Sequence changes in a minibinder against a Claviceps lipid transfer protein

The target was the phosphatidylglycerol/phosphatidylinositol transfer protein from Claviceps.

Target sequence: MKISTILSALTVMGTVNPVRAVNAKNIVFNIEGCPDSAPVCIFQLGQKASLEVSFKTISTFTSTHLTMSGRYGPTRVPIPLIPTEACDTWGLQCPSEAGAQQTLKIEVPIPRKGWLRGQFELQMKLYDGKRDLLLCKTFPVEI

Starting binder sequence: NKKEKVFQMLRYYLKQIIEILKKIAEKKKKDDDDDDDDDEEELIKQALIILKVAIYVYDYYLN

Here is the predicted structure of the unmutated complex.
């Protein structure tokens, strides 16, 4: 029952809801140039895509693992974020105690050439060092 | 070290493309003209998307 209801709401965005939190709460996403009301985030060739996530932790962690992937039709392709450790580099303060306020900031340049023009779904996942999911954001993008 | 990780990701993309090309080649050996044409076209699209992502990764990290 819950799964079929969620799938109905997520058909446009795939099988994962736009925001999923497991060990985080009070999650606020801000995608520069993409208002929350927009059905698709439109990025221009050569611009910098900026995603900022503020959240409050539920559990403690000392390290993280951050991933990004894109889904184009039935194909999901990993997109590297280097480093995958978000402590310091992507704005997290580690170690983090339960209840700590955290801000994750990711900036990725959009290619200047139109090789990847089209619509696709981006998915960002943040794991702690024990591989437990902290949060997951899925959003449609057009380049 | 950063370059090594990028090369590992590019190698991963190439291996995925090779696997897709193998599937297409196997279909051509045993294929007739039925529904398999839609599957082959989808496999080609998948390989092209992975290749485009590989070019993006090369341009962004190794330019």
């Amino acid at each position: 029952m819950k799964i079929s209801t969620i799938l109905s709401a997520l058909t446009v965005m795939g099988t994962v809801n736009p925001v999923r939190a497991v060990n985080a709460k009070n999650i606020v996403f801000n995608i520069e140039g993409c208002p929350d009301s927009a059905p698709v985030c439109i990025f221009q060739l050569g611009q910098k895509a900026s995603l900022e996530v503020s959240f409050k932790t539920i559990s403690t962690f000392t390290s993280t693992h951050l991933t990004m992937s894109g889904r184009y039709g039935p194909t999901r392709v990993p997109i590297p974020l280097i480093p995958t450790e978000a402590c310091d580099t992507w704005g997290l303060q580690c170690p983090s105690e339960a209840g700590a306020q955290q801000t994750l900031k990711i900036e990725v340049p959009i290619p200047r050439k139109g090789w990847l023009r089209g619509q696709f779904e981006l998915q960002m996942k943040l794991y702690d060092g024990k591989r437990d999911l902290l949060l997951c954001k899925t959003f449609p993008v057009e380049i | 070290n950063k370059k090594e990780k990028v090369f590992q990701m590019l190698r991963y993309y190439l291996k995925q493309i090779i696997e897709i090309l193998k599937k297409i080649a196997e279909k051509k050996k045993k294929d007739d003209d039925d529904d398999d044409d839609d599957d082959e076209e989808e496999l080609i699209k998948q390989a092209l998307i992975i290749l485009k992502v590989a070019i993006y990764v090369y341009d962004y990290y190794l330019n």

All structures and binding outcomes described here were predicted, and none was tested experimentally.

The first design changed Lys2 to Ala, Val53 to Glu, Tyr56 to Ala and Tyr60 to Pro in the starting binder, which served as the initial baseline. Lys2 had touched target Ile82, Val53 target Val77, and Tyr60 target Pro109, while Tyr56 had met target Pro111 and Leu116 and hydrogen-bonded to the Pro109 backbone. The variant's predicted grip on the target loosened greatly, and no reliable pose emerged. A charge in a nonpolar patch, lost aromatic packing and a proline within a helix could each have contributed.

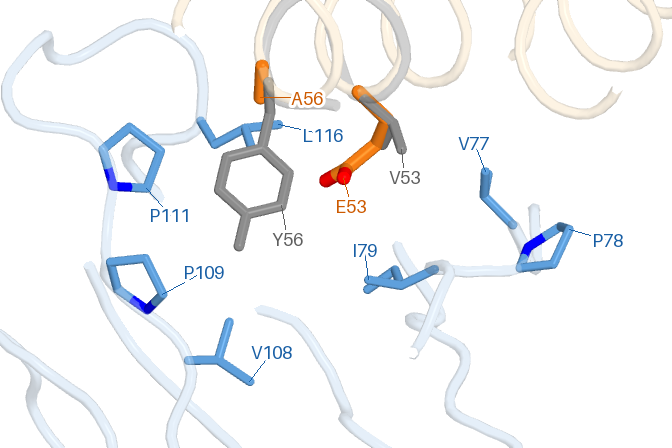
Tyr56 to Ala and Val53 to Glu, overlaid on the earlier pose near target Val77, Pro109 and Leu116, with old side chains gray, new ones orange and target residues blue. The close-ups each come from a single predicted structure, whose polar contacts are dashed; a bond that most other predictions lack is treated as absent in the text.

The second design changed Tyr61 to Asn. The tyrosine had rested against target Pro80 and Ile82 and hydrogen-bonded to the Pro80 backbone. This binder was a weaker predicted hit than the baseline and could not be placed with confidence. The small, polar asparagine probably could not cover the same nonpolar surface.

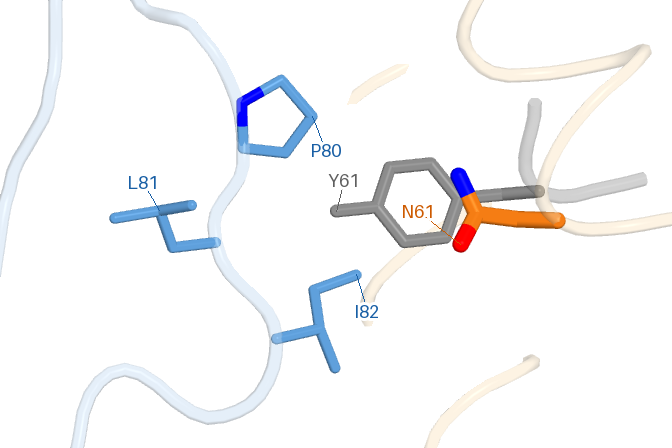
Tyr61 to Asn beside target Pro80, Leu81 and Ile82.

The third design changed Ile55, which lay against target Trp115, to His. With histidine in the binder, predicted affinity held, and the baseline was kept. His55 still met Trp115, and binder Tyr56 gained packing against target Pro109. Either side chain seemed an adequate partner for the indole ring.

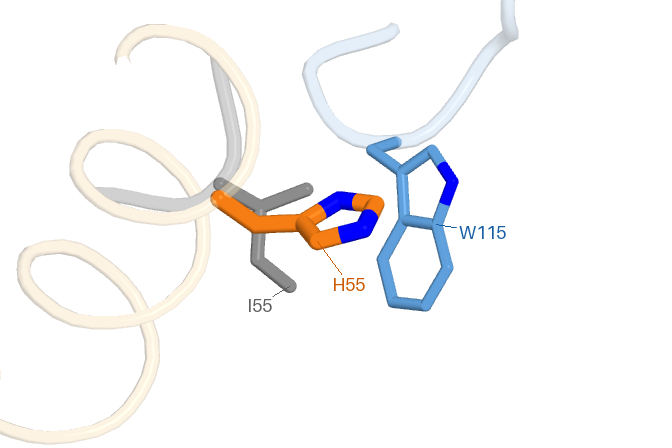
Ile55 to His beside target Trp115.

The fourth design changed Tyr60, a neighbor of target Pro109, to Met. In terms of predicted binding, this was neither a gain nor a loss, and it was not adopted. Methionine kept the contact, suggesting that a flexible nonpolar chain could stand in for the ring.

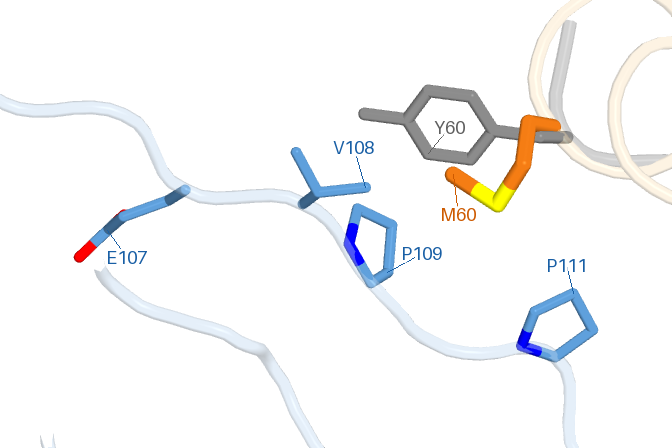
Tyr60 to Met near target Val108, Pro109 and Pro111.

The fifth design changed Val6 to Leu, Gln46 to Leu, Val53 to Ile and Tyr61 to Leu. On the target, Val6 had grazed Ile82, Gln46 had met Thr75, Val53 had met Val77, and Tyr61 had engaged Pro80 and Ile82. Predicted binding trailed far behind that of the baseline, with no dependable pose. Losing Tyr61 was a plausible cause, given the asparagine result, but the changes were not separated.

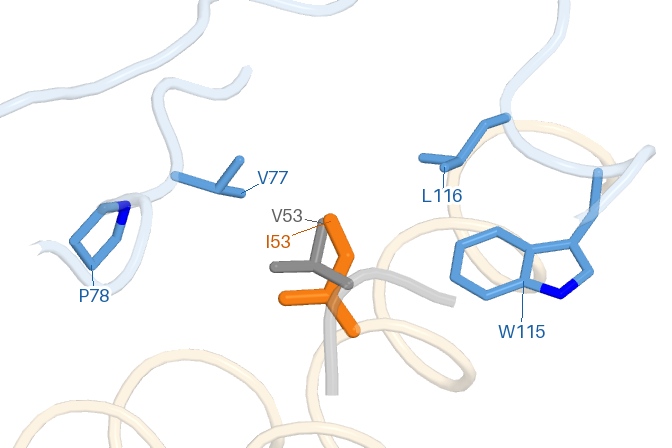
Val53 to Ile near target Val77, Trp115 and Leu116.

The sixth design changed Met9, which touched target Pro78 and Pro80, to Tyr. This variant's computed binding was far stronger than that of the baseline, which it replaced. Tyr9 kept both prolines and added target Ile79, while binder Val53 reached target Leu116 and binder Tyr56 settled against target Pro109. A broad, rigid ring probably covered this proline-rich stretch better than methionine did.

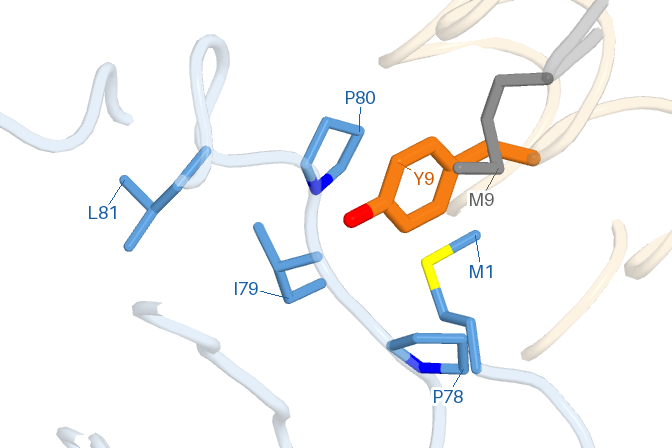
Met9 to Tyr beside target Pro78, Ile79, Pro80 and Leu81.

The seventh design changed Lys2 to Phe, Gln16 to Met, Asp35 to Glu and Tyr56 to Phe. Lys2 had touched target Ile82, and Tyr56 had met target Pro109, Pro111 and Leu116, with a hydrogen bond to the Pro109 backbone. Gln16 and Asp35 had no lasting contacts. The predicted grip tightened, and all four changes entered the baseline.

In a shifted pose, Phe2 met target Ile82, Phe56 lay across target Pro109, Ile110 and Pro111, Met16 brushed the target strand from Thr75 to Pro78, and Glu35 remained free. Binder Tyr9 gained target Ile82 and a hydrogen bond to the Leu81 backbone, and binder Gln46 reached target Pro74. Better nonpolar matching may have helped, although no single change could be credited.

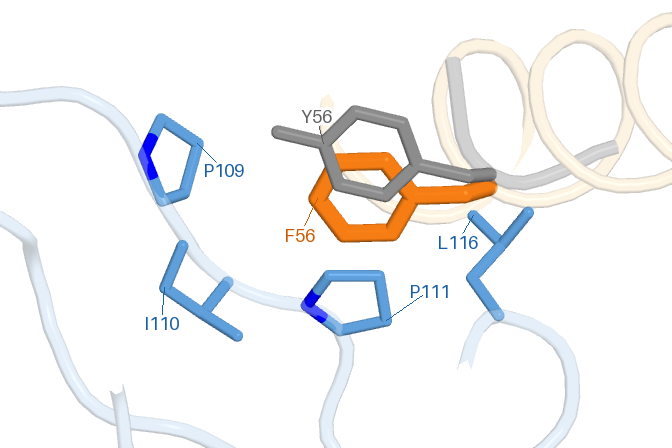
Tyr56 to Phe near target Pro109, Ile110, Pro111 and Leu116.

The eighth design changed Val6, which only grazed target Ile82, to Ile. This binder was a predicted hit comparable to the baseline and was not retained. Ile6 pressed against target Pro80 and Ile82, but binder Tyr9 lost its hydrogen bond to target Leu81. The two effects may have canceled.

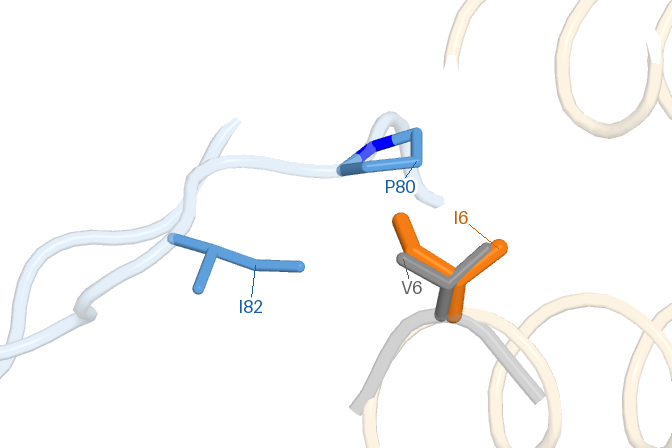
Val6 to Ile beside target Pro80 and Ile82.

The ninth design changed Phe7, which had no stable target contact, to Glu. When glutamate was introduced, expected affinity held, and the baseline stood. Glu7 also stayed off the target, which probably explained why so different a side chain was tolerated.

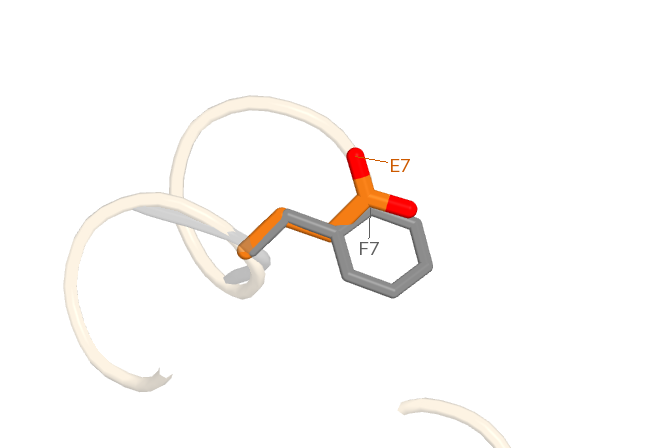
Phe7 to Glu, with the old binder overlaid on the new pose and no target residue near enough to draw.

The tenth design changed Glu42, which had no persistent target contact in the baseline, to Ser. For modelled binding, this was neither an advance nor a setback, and it was left out. Ser42 brushed target Pro74, apparently too lightly to matter.

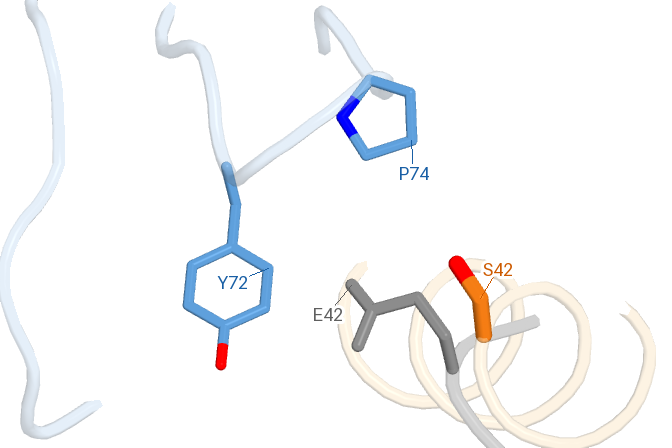
Glu42 to Ser near target Tyr72 and Pro74.

The eleventh design changed Phe2 to Tyr, Lys5 to Gly, Tyr9 to Leu and Lys52 to Thr. Phe2 and Lys5 had touched target Ile82, and Tyr9 had spanned target Pro78 to Ile82. Lys52 had met target Trp115 and Leu116 and hydrogen-bonded to the Trp115 backbone. Predicted binding fell far short of that of the baseline.

Tyr2 kept its contact, Gly5 had none, and Leu9 held only target Pro78 and Pro80. Thr52 met target Pro111, Lys113 and Leu116 and hydrogen-bonded to Trp115. Elsewhere in the binder, Glu42, Leu48 and Tyr61 gained contacts, whereas Val53, Ile55 and Phe56 lost some. Reduced coverage at position 9 and a helix-destabilizing glycine were plausible causes, though neither was isolated.

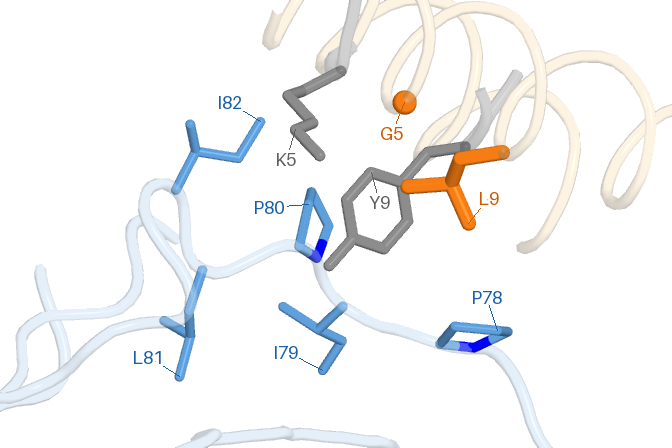
Tyr9 to Leu and Lys5 to Gly along target Pro78 through Ile82.

The twelfth design changed Val53, which touched target Val77 and Leu116, to Ile. This variant's computed binding was on par with that of the baseline, which remained in place. Ile53 kept both partners, so the site appeared to have room for an extra methyl group. This made it a less likely cause of the fifth design's decline.

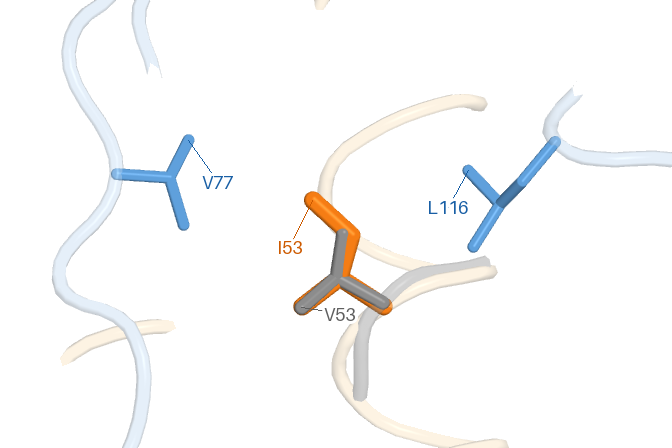
Val53 to Ile beside target Val77 and Leu116.

The thirteenth design changed Val6 to Ile, Glu19 to Asp, Ile49 to Val and Val53 to Ile. On the target, Val6 had grazed Ile82, Ile49 had met Tyr72, and Val53 had met Val77 and Leu116; Glu19 had no regular partner. The predicted grip neither tightened nor loosened, and no change was kept. Ile6 reached target Pro80 and Ile82, and contacts at the other three positions persisted unaltered. These conservative swaps probably preserved the fit.

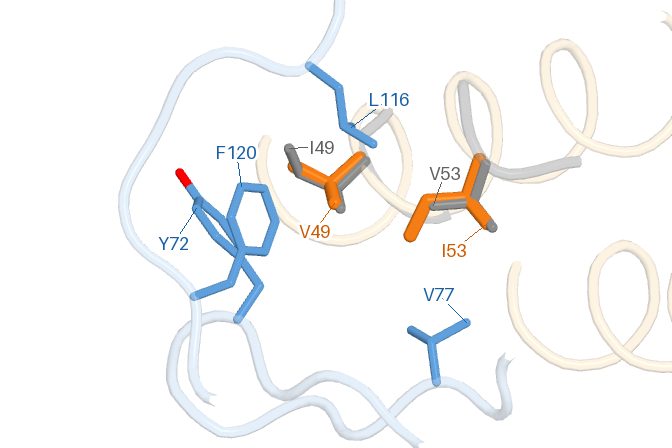
Ile49 to Val and Val53 to Ile near target Tyr72, Val77 and Leu116.

The fourteenth design changed Tyr9 to Met, Tyr13 to Met, Lys52 to Leu and Tyr60 to Phe. Tyr9 had spanned target Pro78 to Ile82, Tyr13 had covered target Val77 and Pro78, Lys52 had engaged target Trp115 and Leu116, and Tyr60 had met target Pro109. This binder was a far weaker predicted hit than the baseline, and its pose was uncertain. It undid the favorable change at position 9, and Tyr9, Tyr13 and Lys52 had all hydrogen-bonded to the target backbone, so several losses may have combined.

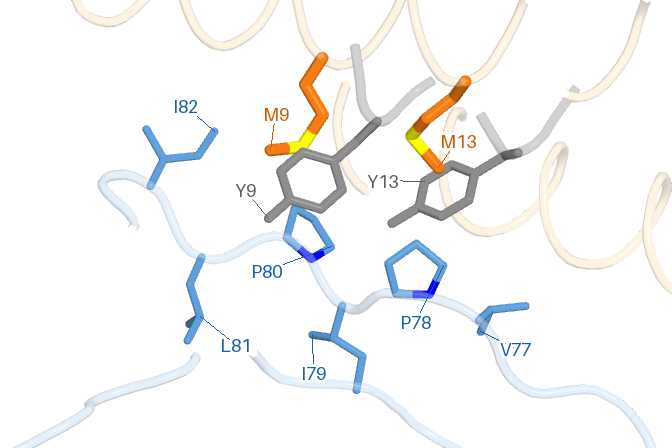
Tyr9 to Met and Tyr13 to Met along target Val77 through Ile82.

The fifteenth design changed Met16 to Asn, Ile49 to Val, Val53 to Thr and Tyr60 to Trp. On the target, Met16 had brushed Thr75 to Pro78, Ile49 had met Tyr72, Val53 had met Val77 and Leu116, and Tyr60 had met Pro109. With these changes in the binder, predicted affinity fell sharply, leaving no trustworthy contacts to explain why. Since Val49 had been tolerated before, added polarity at position 53 or 16, or bulk at position 60, seemed likelier causes.

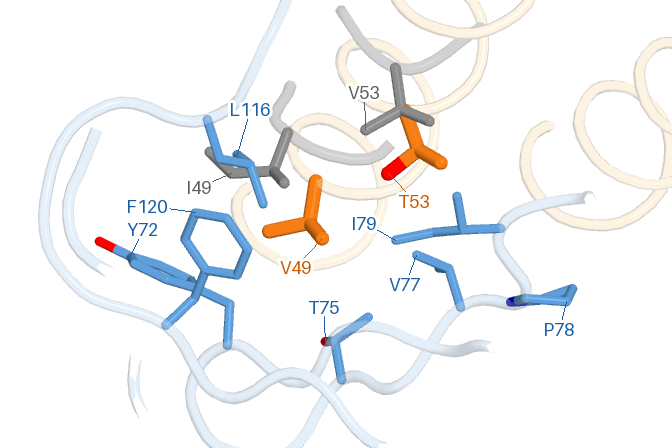
Ile49 to Val and Val53 to Thr near target Tyr72, Val77 and Leu116.

The sixteenth design changed Tyr13 to Leu. The tyrosine had covered target Val77 and Pro78 and hydrogen-bonded to the Pro78 backbone. In terms of predicted binding, this was a large step backward from the baseline, and no convincing pose was found. Leucine offered neither a flat ring nor a hydroxyl, suggesting that hydrophobicity alone was insufficient here.

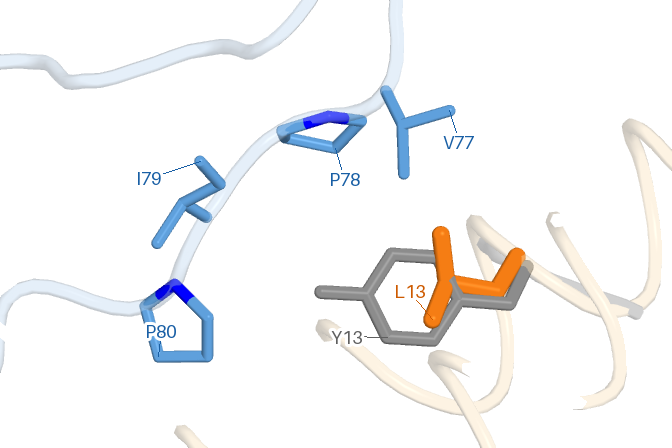
Tyr13 to Leu, overlaid on the earlier pose beside target Val77, Pro78, Ile79 and Pro80.

The best design overall was the seventh, which was predicted to bind far more strongly than the starting binder. It carried Lys2 to Phe, Met9 to Tyr, Gln16 to Met, Asp35 to Glu and Tyr56 to Phe.

Final binder sequence: NFKEKVFQYLRYYLKMIIEILKKIAEKKKKDDDDEDDDDEEELIKQALIILKVAIFVYDYYLN

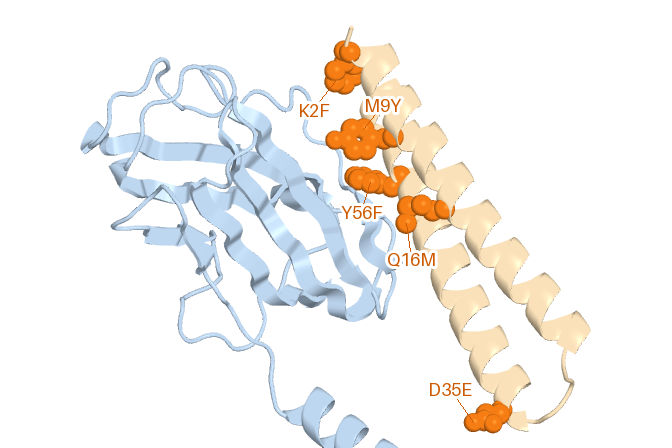
The final complex, with the target pale blue, the binder pale orange and side chains differing from the start as orange spheres.

The predictions favored a binder that covered the target's proline-rich, nonpolar surface with aromatic rings and hydrogen-bonded to its backbone. On the binder's first helix, the clearest preferences were for tyrosine at positions 9 and 13, against target Val77 through Ile82, with Phe2, Lys5 and Tyr12 adding contacts. On the second helix, valine or isoleucine suited positions 49 and 53, facing target Tyr72, Val77 and Leu116. Binder Lys52 engaged target Trp115 and binder Phe56 covered target Pro109 to Pro111, although neither was tested alone. Tyrosine was preferred to asparagine at position 61, beside target Pro80.

Histidine at binder position 55 and methionine at 60 were tolerated, as were the peripheral changes at 6, 7, 19 and 42. The predictions argued against smaller replacements for Tyr9, Tyr13 or Tyr61. Less certainly, because they appeared only alongside other changes, polar residues at position 53 and proline or glycine within the helices were also disfavored.